Walking through a nanobody design for a DUF2508 protein

The surface covered by the nanobody lay on helices of a DUF2508 domain-containing protein from Bacillaceae, where aromatic and aliphatic side chains sat among lysines and glutamates. All structures and changes in binding described here were predicted by computer, with nothing measured in the lab.

Target sequence: MFFRRKNWLRNEFDQELIQQLEHLKRNWLDQQSLLERSLDPSEDAIVQTKLAEAKYFYLFKEAKKRKVKIKRP

Starting nanobody: QLQLVESGGGLVQAGGSMRLSCAASGFTFTDVMGWHRQAPGKQRELVAKIDGSGTEYDDSVKGRFTISRDNTKNTVYLQMNSLKVEDTAVYYCAAEGLSGGRFYDYWGQGTQVTVSS

Structure prediction before any mutation:
């Protein structure tokens, strides 16, 4: 029997979204730190760091939009 | 205490330049920082914001204002050139991001910028 309560499903989704955001942020900042300490960073390391940054801010912006759209009077 | 402290405001003649600074005290890292302004009798409006992926400017300031940040000091700057009387306002620093599982928005107390003709 599938159990669905709006608040329960929404809280679970928000928790997973926040966990993913924190993971992406940590990954980006770890790569950025390694890049900043490198004397001769590879092109691949630079590109991967930029991709990690883009993934984080893309999801950040989407998460903010979802909170606005989910708000109901 | 988490605080945003603006500095650099004051009086300047039209055509002049001014640089605002905003230090984020008590934050380990701020994801998005920006500047808003409020002229007397008007609503607060976005001037510029900066995140890790880019910058955004209000059309009225493009080409004249430049936002930048120093992540090692957790500080954002607004370089304002070719100032006009219409730029007169209280300028507020803002920071937003994700920390402790929550989105946050913080505002500074504001710094007055007055452009005289």
């Amino acid at each position: 029997m599938f159990f669905r309560r709006k608040n329960w499903l929404r809280n679970e989704f928000d928790q997973e979204l926040i966990q993913q955001l924190e993971h992406l942020k940590r990954n980006w900042l770890d790569q950025q730190s390694l890049l900043e300490r490198s004397l001769d960073p590879s092109e691949d390391a630079i590109v991967q760091t930029k991709l990690a940054e883009a993934k984080y801010f893309y999801l950040f912006k989407e998460a903010k939009k979802r909170k606005v759209k989910i708000k109901r009077p | 205490q988490l605080q945003l402290v603006e500095s650099g405001g004051g009086l300047v003649q039209a055509g002049g330049s001014m640089r605002l600074s905003c230090a984020a005290s008590g934050f380990t890292f701020t994801d998005v920082m920006g500047w808003h302004r409020q002229a007397p009798g008007k609503q607060r409006e976005l001037v510029a914001k900066i995140d890790g992926s880019g910058t955004e400017y209000d059309d009225s300031v493009k080409g004249r204002f430049t936002i930048s940040r120093d992540n090692t000091k957790n500080t954002v700057y607004l370089q304002m050139n070719s100032l006009k009387v219409e730029d007169t306002a209280v300028y507020y620093c803002a920071a937003e991001g994700l920390s402790g599982g929550r989105f946050y928005d913080y505002w500074g107390q504001g710094t007055q910028v007055t452009v005289s003709s």

Residues are numbered sequentially along each chain, not by an antibody scheme. The binder's three variable loops are CDR1, CDR2 and CDR3.

The first design made the mutation Asp51→Phe in CDR2. The starting nanobody had no reliable placement on the target, so the aspartate's contacts were unknown. The design ranked far higher and became the current lead. The new ring rested against target Phe57, suggesting that this spot suited a hydrophobic group better than a carboxylate, which is costly to strip of water.

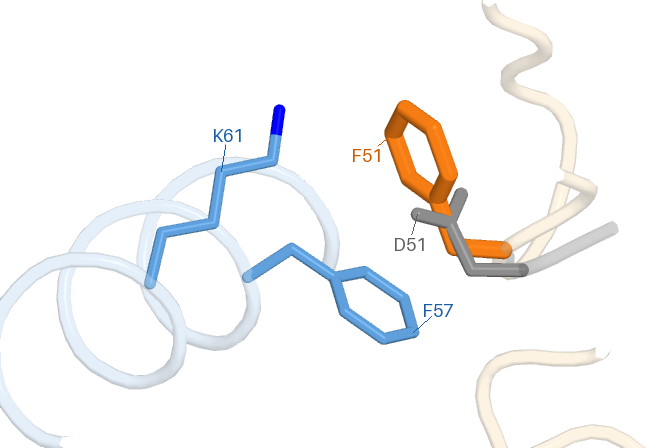
Asp51→Phe beside target Phe57 and Lys61, with the old side chain gray, the new one orange and target residues blue. Throughout, dashed lines are the polar contacts of just the one model drawn; a bond that most other predictions lack is treated as absent in the text.

Next came Ser53→Lys/Phe103→Gln. Binder Ser53 had hydrogen-bonded to target Glu53, while Phe103 in CDR3 had nestled among target Ile18, Leu21, Phe60, Ala63 and Lys64. This design ranked far lower and could not be placed with confidence. Putting a polar amide on a largely hydrophobic patch was a plausible cause, though the lysine may have contributed.

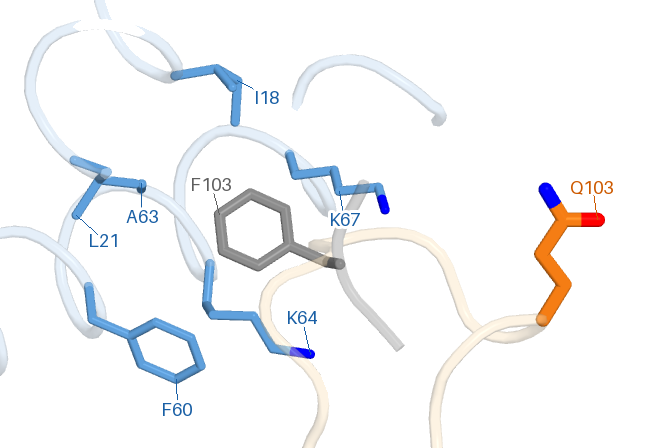
Phe103→Gln, overlaid on the earlier design's pose, with target Ile18, Leu21, Phe60, Ala63, Lys64 and Lys67.

Glu56→Phe/Gly100→Arg replaced a CDR2 glutamate that formed a salt bridge with target Lys61 and a CDR3 glycine that grazed target Glu22. The ranking hardly moved, so the current lead stayed. Phe56 found no stable partner, and Arg100 still only grazed Glu22. In CDR1, Thr30 lost its contacts while Phe29 and Asp31 gained some. Either the salt bridge mattered little or other changes offset its loss.

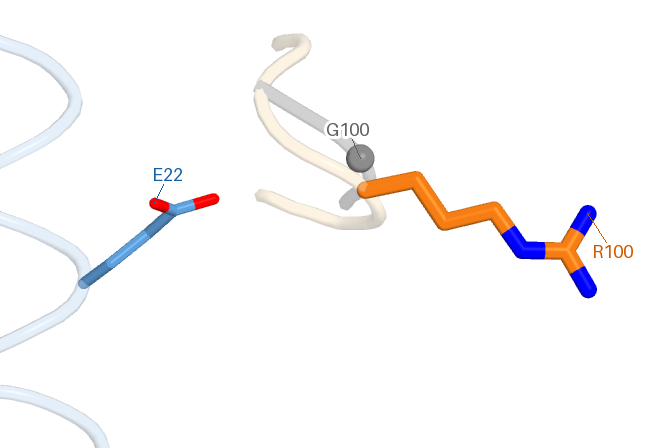
Gly100→Arg with target Glu22.

In Thr30→Val/Ser53→Thr, the old threonine had lain against target Lys25, Trp28 and Leu29, and the serine had hydrogen-bonded to target Glu53. The pair ranked higher and was carried forward. Thr53 kept the hydrogen bonds and, being one methyl group larger, also packed against that glutamate. Val30 made no lasting contact, but binder Phe29 now met target Lys25, and binder Asp31 gained a salt bridge to that lysine and a hydrogen bond to target Tyr56. A better-seated CDR1 may have helped, although the same new CDR1 contacts had brought no net gain in the preceding design.

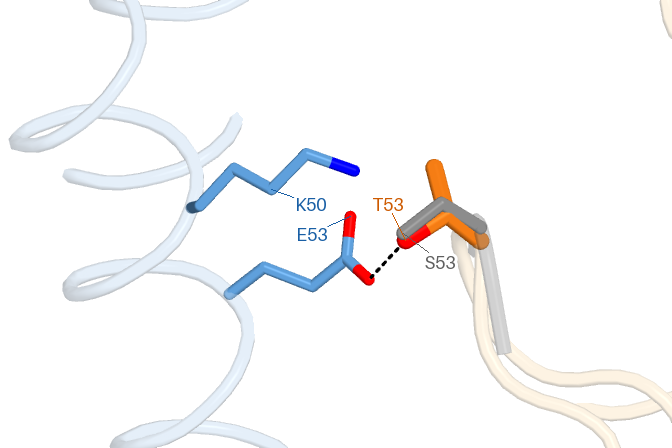
Ser53→Thr with target Lys50 and Glu53.

Phe29→Glu/Phe51→Gly exchanged two binder rings, the first lying across target Lys25, Trp28 and Leu29, the second against target Phe57 and Lys61. The result ranked far lower. No dependable pose emerged, probably because hydrophobic packing had been removed from two loops at once.

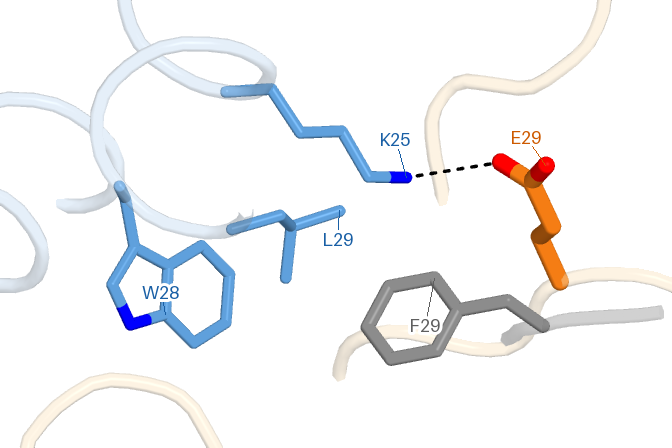
Phe29→Glu with target Lys25, Trp28 and Leu29.

Thr28→Ser/Ser99→Arg altered positions in CDR1 and CDR3 that had no persistent contact with the target. It ranked higher, and both mutations joined the current lead. Neither new residue engaged the target steadily either, so the contacts did not explain the gain.

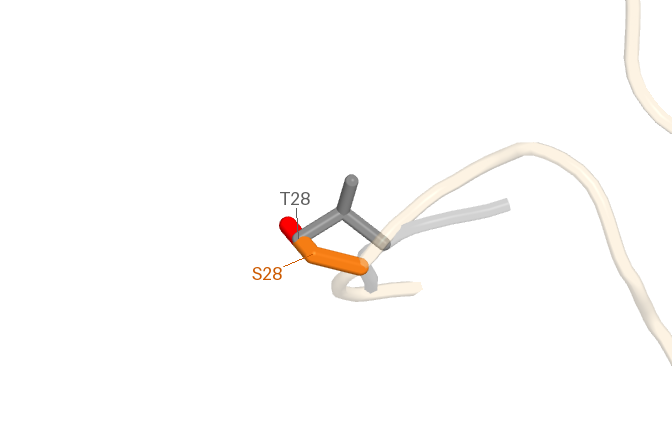
Thr28→Ser, with no target residue near enough to draw.

Two CDR3 glycines changed in Gly97→Ile/Gly101→Lys. Gly97 had brushed target Phe60, and Gly101 had made a backbone hydrogen bond to target Glu22. This design ranked lower and was set aside. Lys101 kept the bond and reached target Ile18, Ile97 had no steady partner, and binder Asp31 gained contact with target Phe60. Since added contacts did not help, the loop may have depended on backbone shapes that glycine adopts most easily.

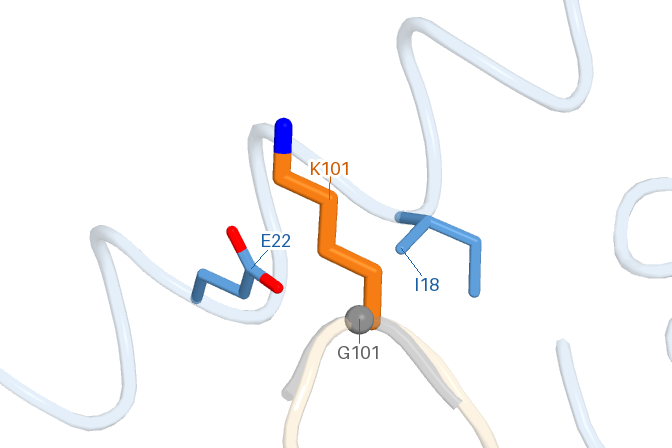
Gly101→Lys with target Ile18 and Glu22.

Asp31→Phe/Phe103→Tyr replaced the aspartate bonded to target Lys25 and Tyr56, and added a hydroxyl to the ring seated by target Ile18, Leu21 and Phe60. It ranked far lower than the current lead, with no trustworthy pose. Losing the salt bridge or burying a hydroxyl without a partner could each have been responsible.

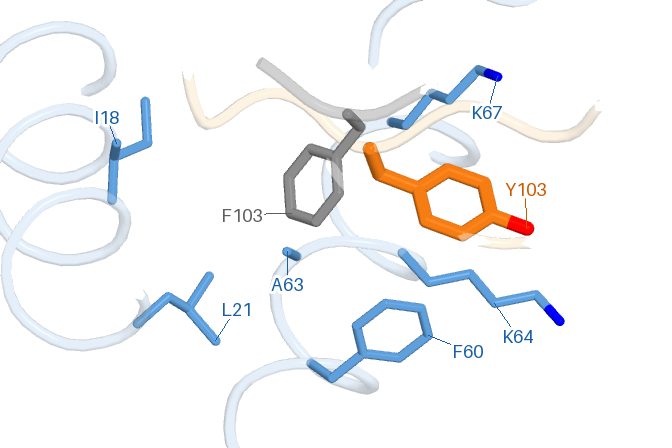
Phe103→Tyr with target Ile18, Leu21, Phe60, Ala63, Lys64 and Lys67.

Phe51→Asp/Thr53→Ser restored two starting residues where CDR2 touched target Phe57, Lys61 and Glu53. The design ranked far lower. Asp51 still touched Phe57 and formed a salt bridge with Lys61, but Ser53 had left Glu53 for those same two target residues, and binder Phe29 lost target Leu29. The loop appeared to have shifted, and the new charge pair did not seem to compensate for the ring.

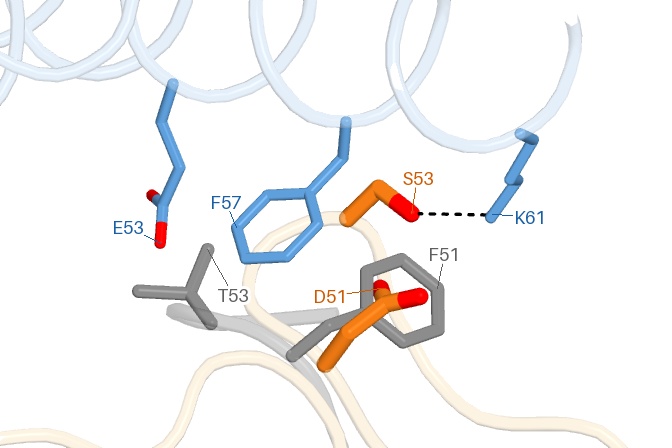
Phe51→Asp/Thr53→Ser with target Glu53, Phe57 and Lys61.

Phe51→Arg/Leu98→Lys changed the ring on target Phe57 together with a CDR3 leucine that packed against target Ile18 and Leu21 and made a backbone hydrogen bond to target Lys25. Ranking far lower, the design had no convincing placement. Two positive charges were probably a poor match for hydrophobic spots bordered by lysines.

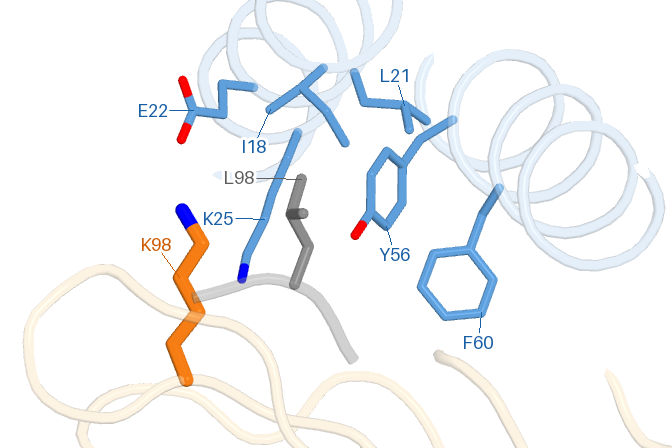
Leu98→Lys, overlaid on the earlier design's pose, with target Ile18, Leu21, Glu22, Lys25, Tyr56 and Phe60.

In Asp31→Trp/Gly54→Arg, the aspartate had held target Lys25 and Tyr56, while the CDR2 glycine had only skimmed target Glu53. This pair ranked far lower and left the binder's position uncertain. Tryptophan is bulky and cannot form a salt bridge, which offered one explanation, but the arginine's effect could not be separated.

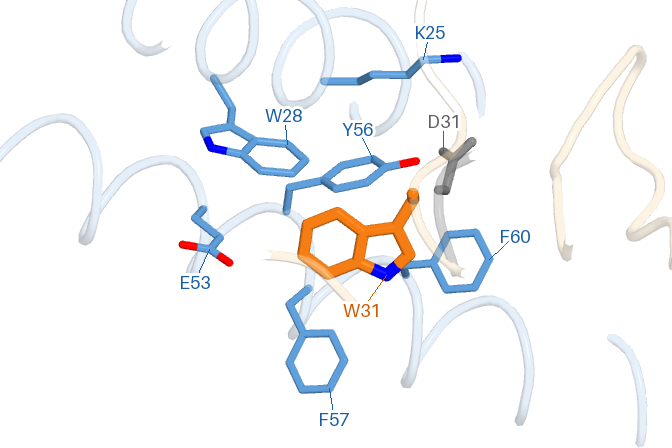
Asp31→Trp with target Lys25, Trp28, Glu53, Tyr56, Phe57 and Phe60.

Asp31→Phe/Gly97→Met changed the same aspartate along with the glycine at the edge of target Phe60. It ranked far lower. Phe31 made no stable contact, Met97 scarcely reached Phe60, binder Phe29 lost target Lys25 and Trp28, and binder Phe51 lost target Lys61. Every aromatic replacement of Asp31 had fared badly, pointing to a need for a small acidic residue, although each came with a second mutation.

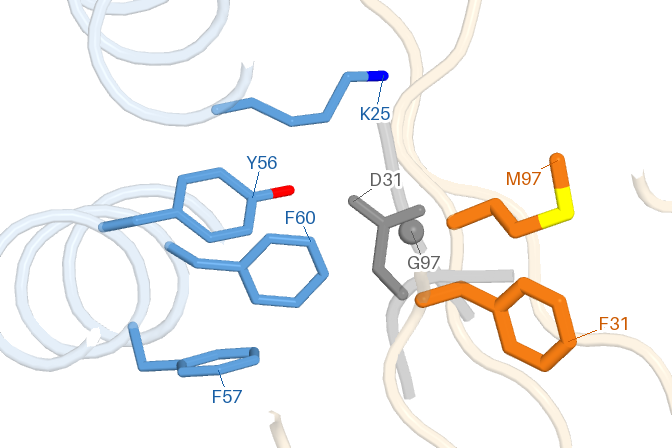
Asp31→Phe/Gly97→Met with target Lys25, Tyr56, Phe57 and Phe60.

Phe51→Leu/Gly52→Arg altered neighbors in CDR2. The ring had rested on target Phe57 and Lys61, and the glycine had lightly touched target Trp28, Glu53 and Phe57. This design ranked far lower and yielded no reliable pose. Leucine is smaller than phenylalanine but still hydrophobic, whereas arginine put a long charged side chain where there had been none, so crowding at position 52 seemed the likelier cause.

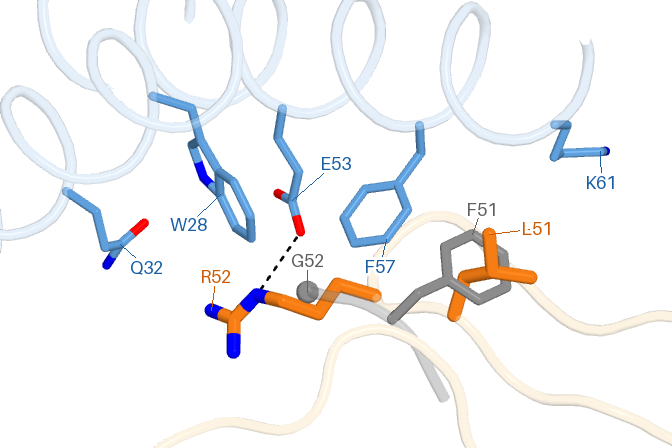
Phe51→Leu/Gly52→Arg with target Trp28, Gln32, Glu53, Phe57 and Lys61.

The next design was Phe29→Gln/Glu96→Trp. Phe29 had covered target Lys25, Trp28 and Leu29, and Glu96 in CDR3 had leaned on target Phe60 while pairing with target Lys64. The design ranked far lower. Gln29 only brushed target Leu29. Trp96 packed against Phe60 and Lys64, but that lysine lost its salt bridges to both Glu96 and binder Asp105. Reduced CDR1 packing and lost charge pairing were both likely costs.

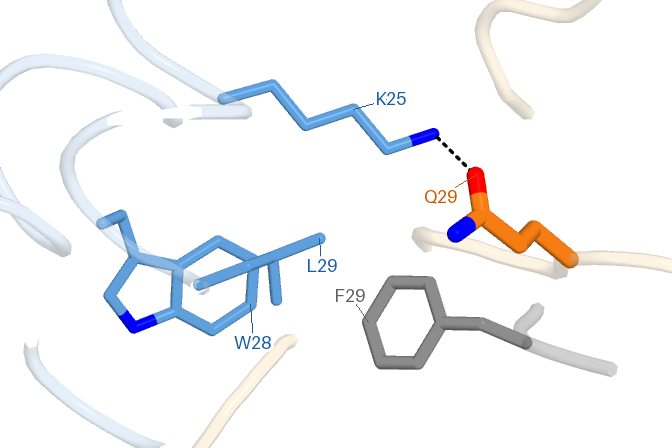
Phe29→Gln with target Lys25, Trp28 and Leu29.

Phe29→Asn/Glu56→His replaced the same CDR1 ring, together with a glutamate that by then only grazed target Lys61. The pair ranked far lower than the current lead. Asn29 hardly reached target Lys25, and His56 had no lasting partner. Binder Asp31 gained packing against target Tyr56 and Phe60, but binder Phe51 lost target Lys61, and CDR3 lost its backbone hydrogen bonds to target Lys25 and Glu22. All three polar replacements of Phe29 had appeared in much lower-ranked designs, suggesting that the ring helped seat the binder, though none was tried alone.

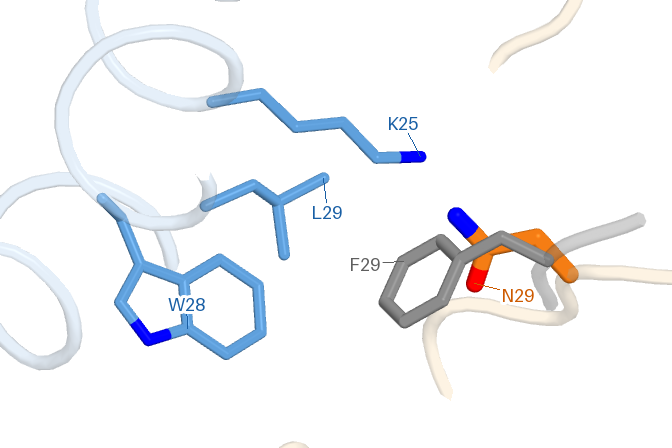
Phe29→Asn with target Lys25, Trp28 and Leu29.

In Phe51→Leu/Thr53→Ser, the old ring had touched target Phe57 and Lys61, and the threonine had both bonded to and packed against target Glu53. The design ranked about level with the current lead, which was kept. Leu51 held on to Phe57 but not Lys61, Ser53 retained the hydrogen bonds without the packing, and binder Phe103 gained target Val68. Position 51 therefore seemed to need a hydrophobic side chain, not necessarily an aromatic one. This design differed from Phe51→Asp/Thr53→Ser only at that position, which tied the earlier drop to the aspartate. It also strengthened the suspicion that arginine was the problem in Phe51→Leu/Gly52→Arg.

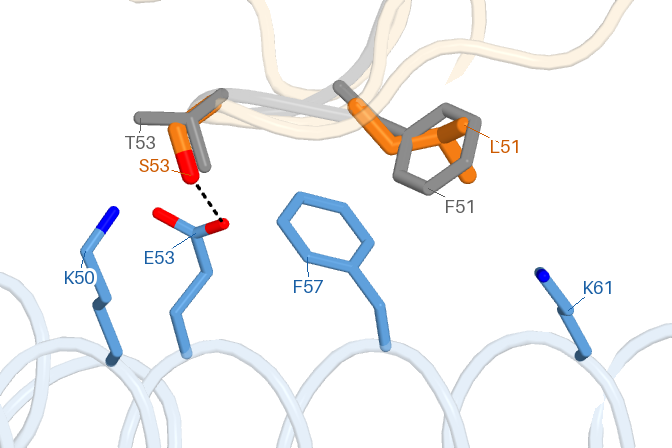
Phe51→Leu/Thr53→Ser with target Lys50, Glu53, Phe57 and Lys61.

The best design overall was the sixth, carrying Thr28→Ser/Thr30→Val/Asp51→Phe/Ser53→Thr/Ser99→Arg. It ranked far higher than the starting nanobody, and its interface was predicted with moderate confidence.

Final nanobody: QLQLVESGGGLVQAGGSMRLSCAASGFSFVDVMGWHRQAPGKQRELVAKIFGTGTEYDDSVKGRFTISRDNTKNTVYLQMNSLKVEDTAVYYCAAEGLRGGRFYDYWGQGTQVTVSS

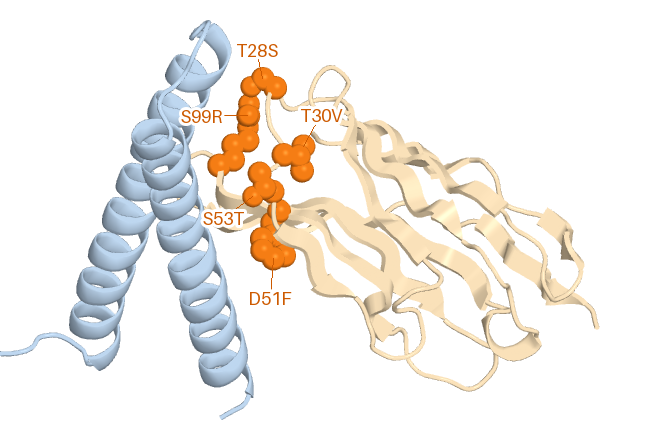
The whole final complex, with the target pale blue, the binder pale orange and the side chains that differ from the start as orange spheres.

Taken together, the predictions favored a binder that brought hydrophobic side chains to this target from all three loops. Binder Phe29 lay across target Lys25, Trp28 and Leu29, while phenylalanine or leucine at position 51 covered target Phe57. Binder Val32, which was never varied, touched target Phe57 and Phe60. In CDR3, Leu98 and Phe103 shared the patch around target Ile18 and Leu21, with the ring extending to target Phe60.

Around those contacts, the predictions favored matched polar groups: aspartate at binder position 31 for target Lys25 and Tyr56, threonine or serine at 53 for target Glu53, and acidic residues at 96 and 105 for target Lys64. They disfavored designs with polar or charged replacements at the hydrophobic positions, glycine at 51, tyrosine at 103, aromatic rings at 31 or 96, or large side chains in place of the glycines at 52, 54, 97 and 101. Most of those mutations came in pairs, so the best-supported preference was for a hydrophobic residue over aspartate at binder position 51, facing target Phe57.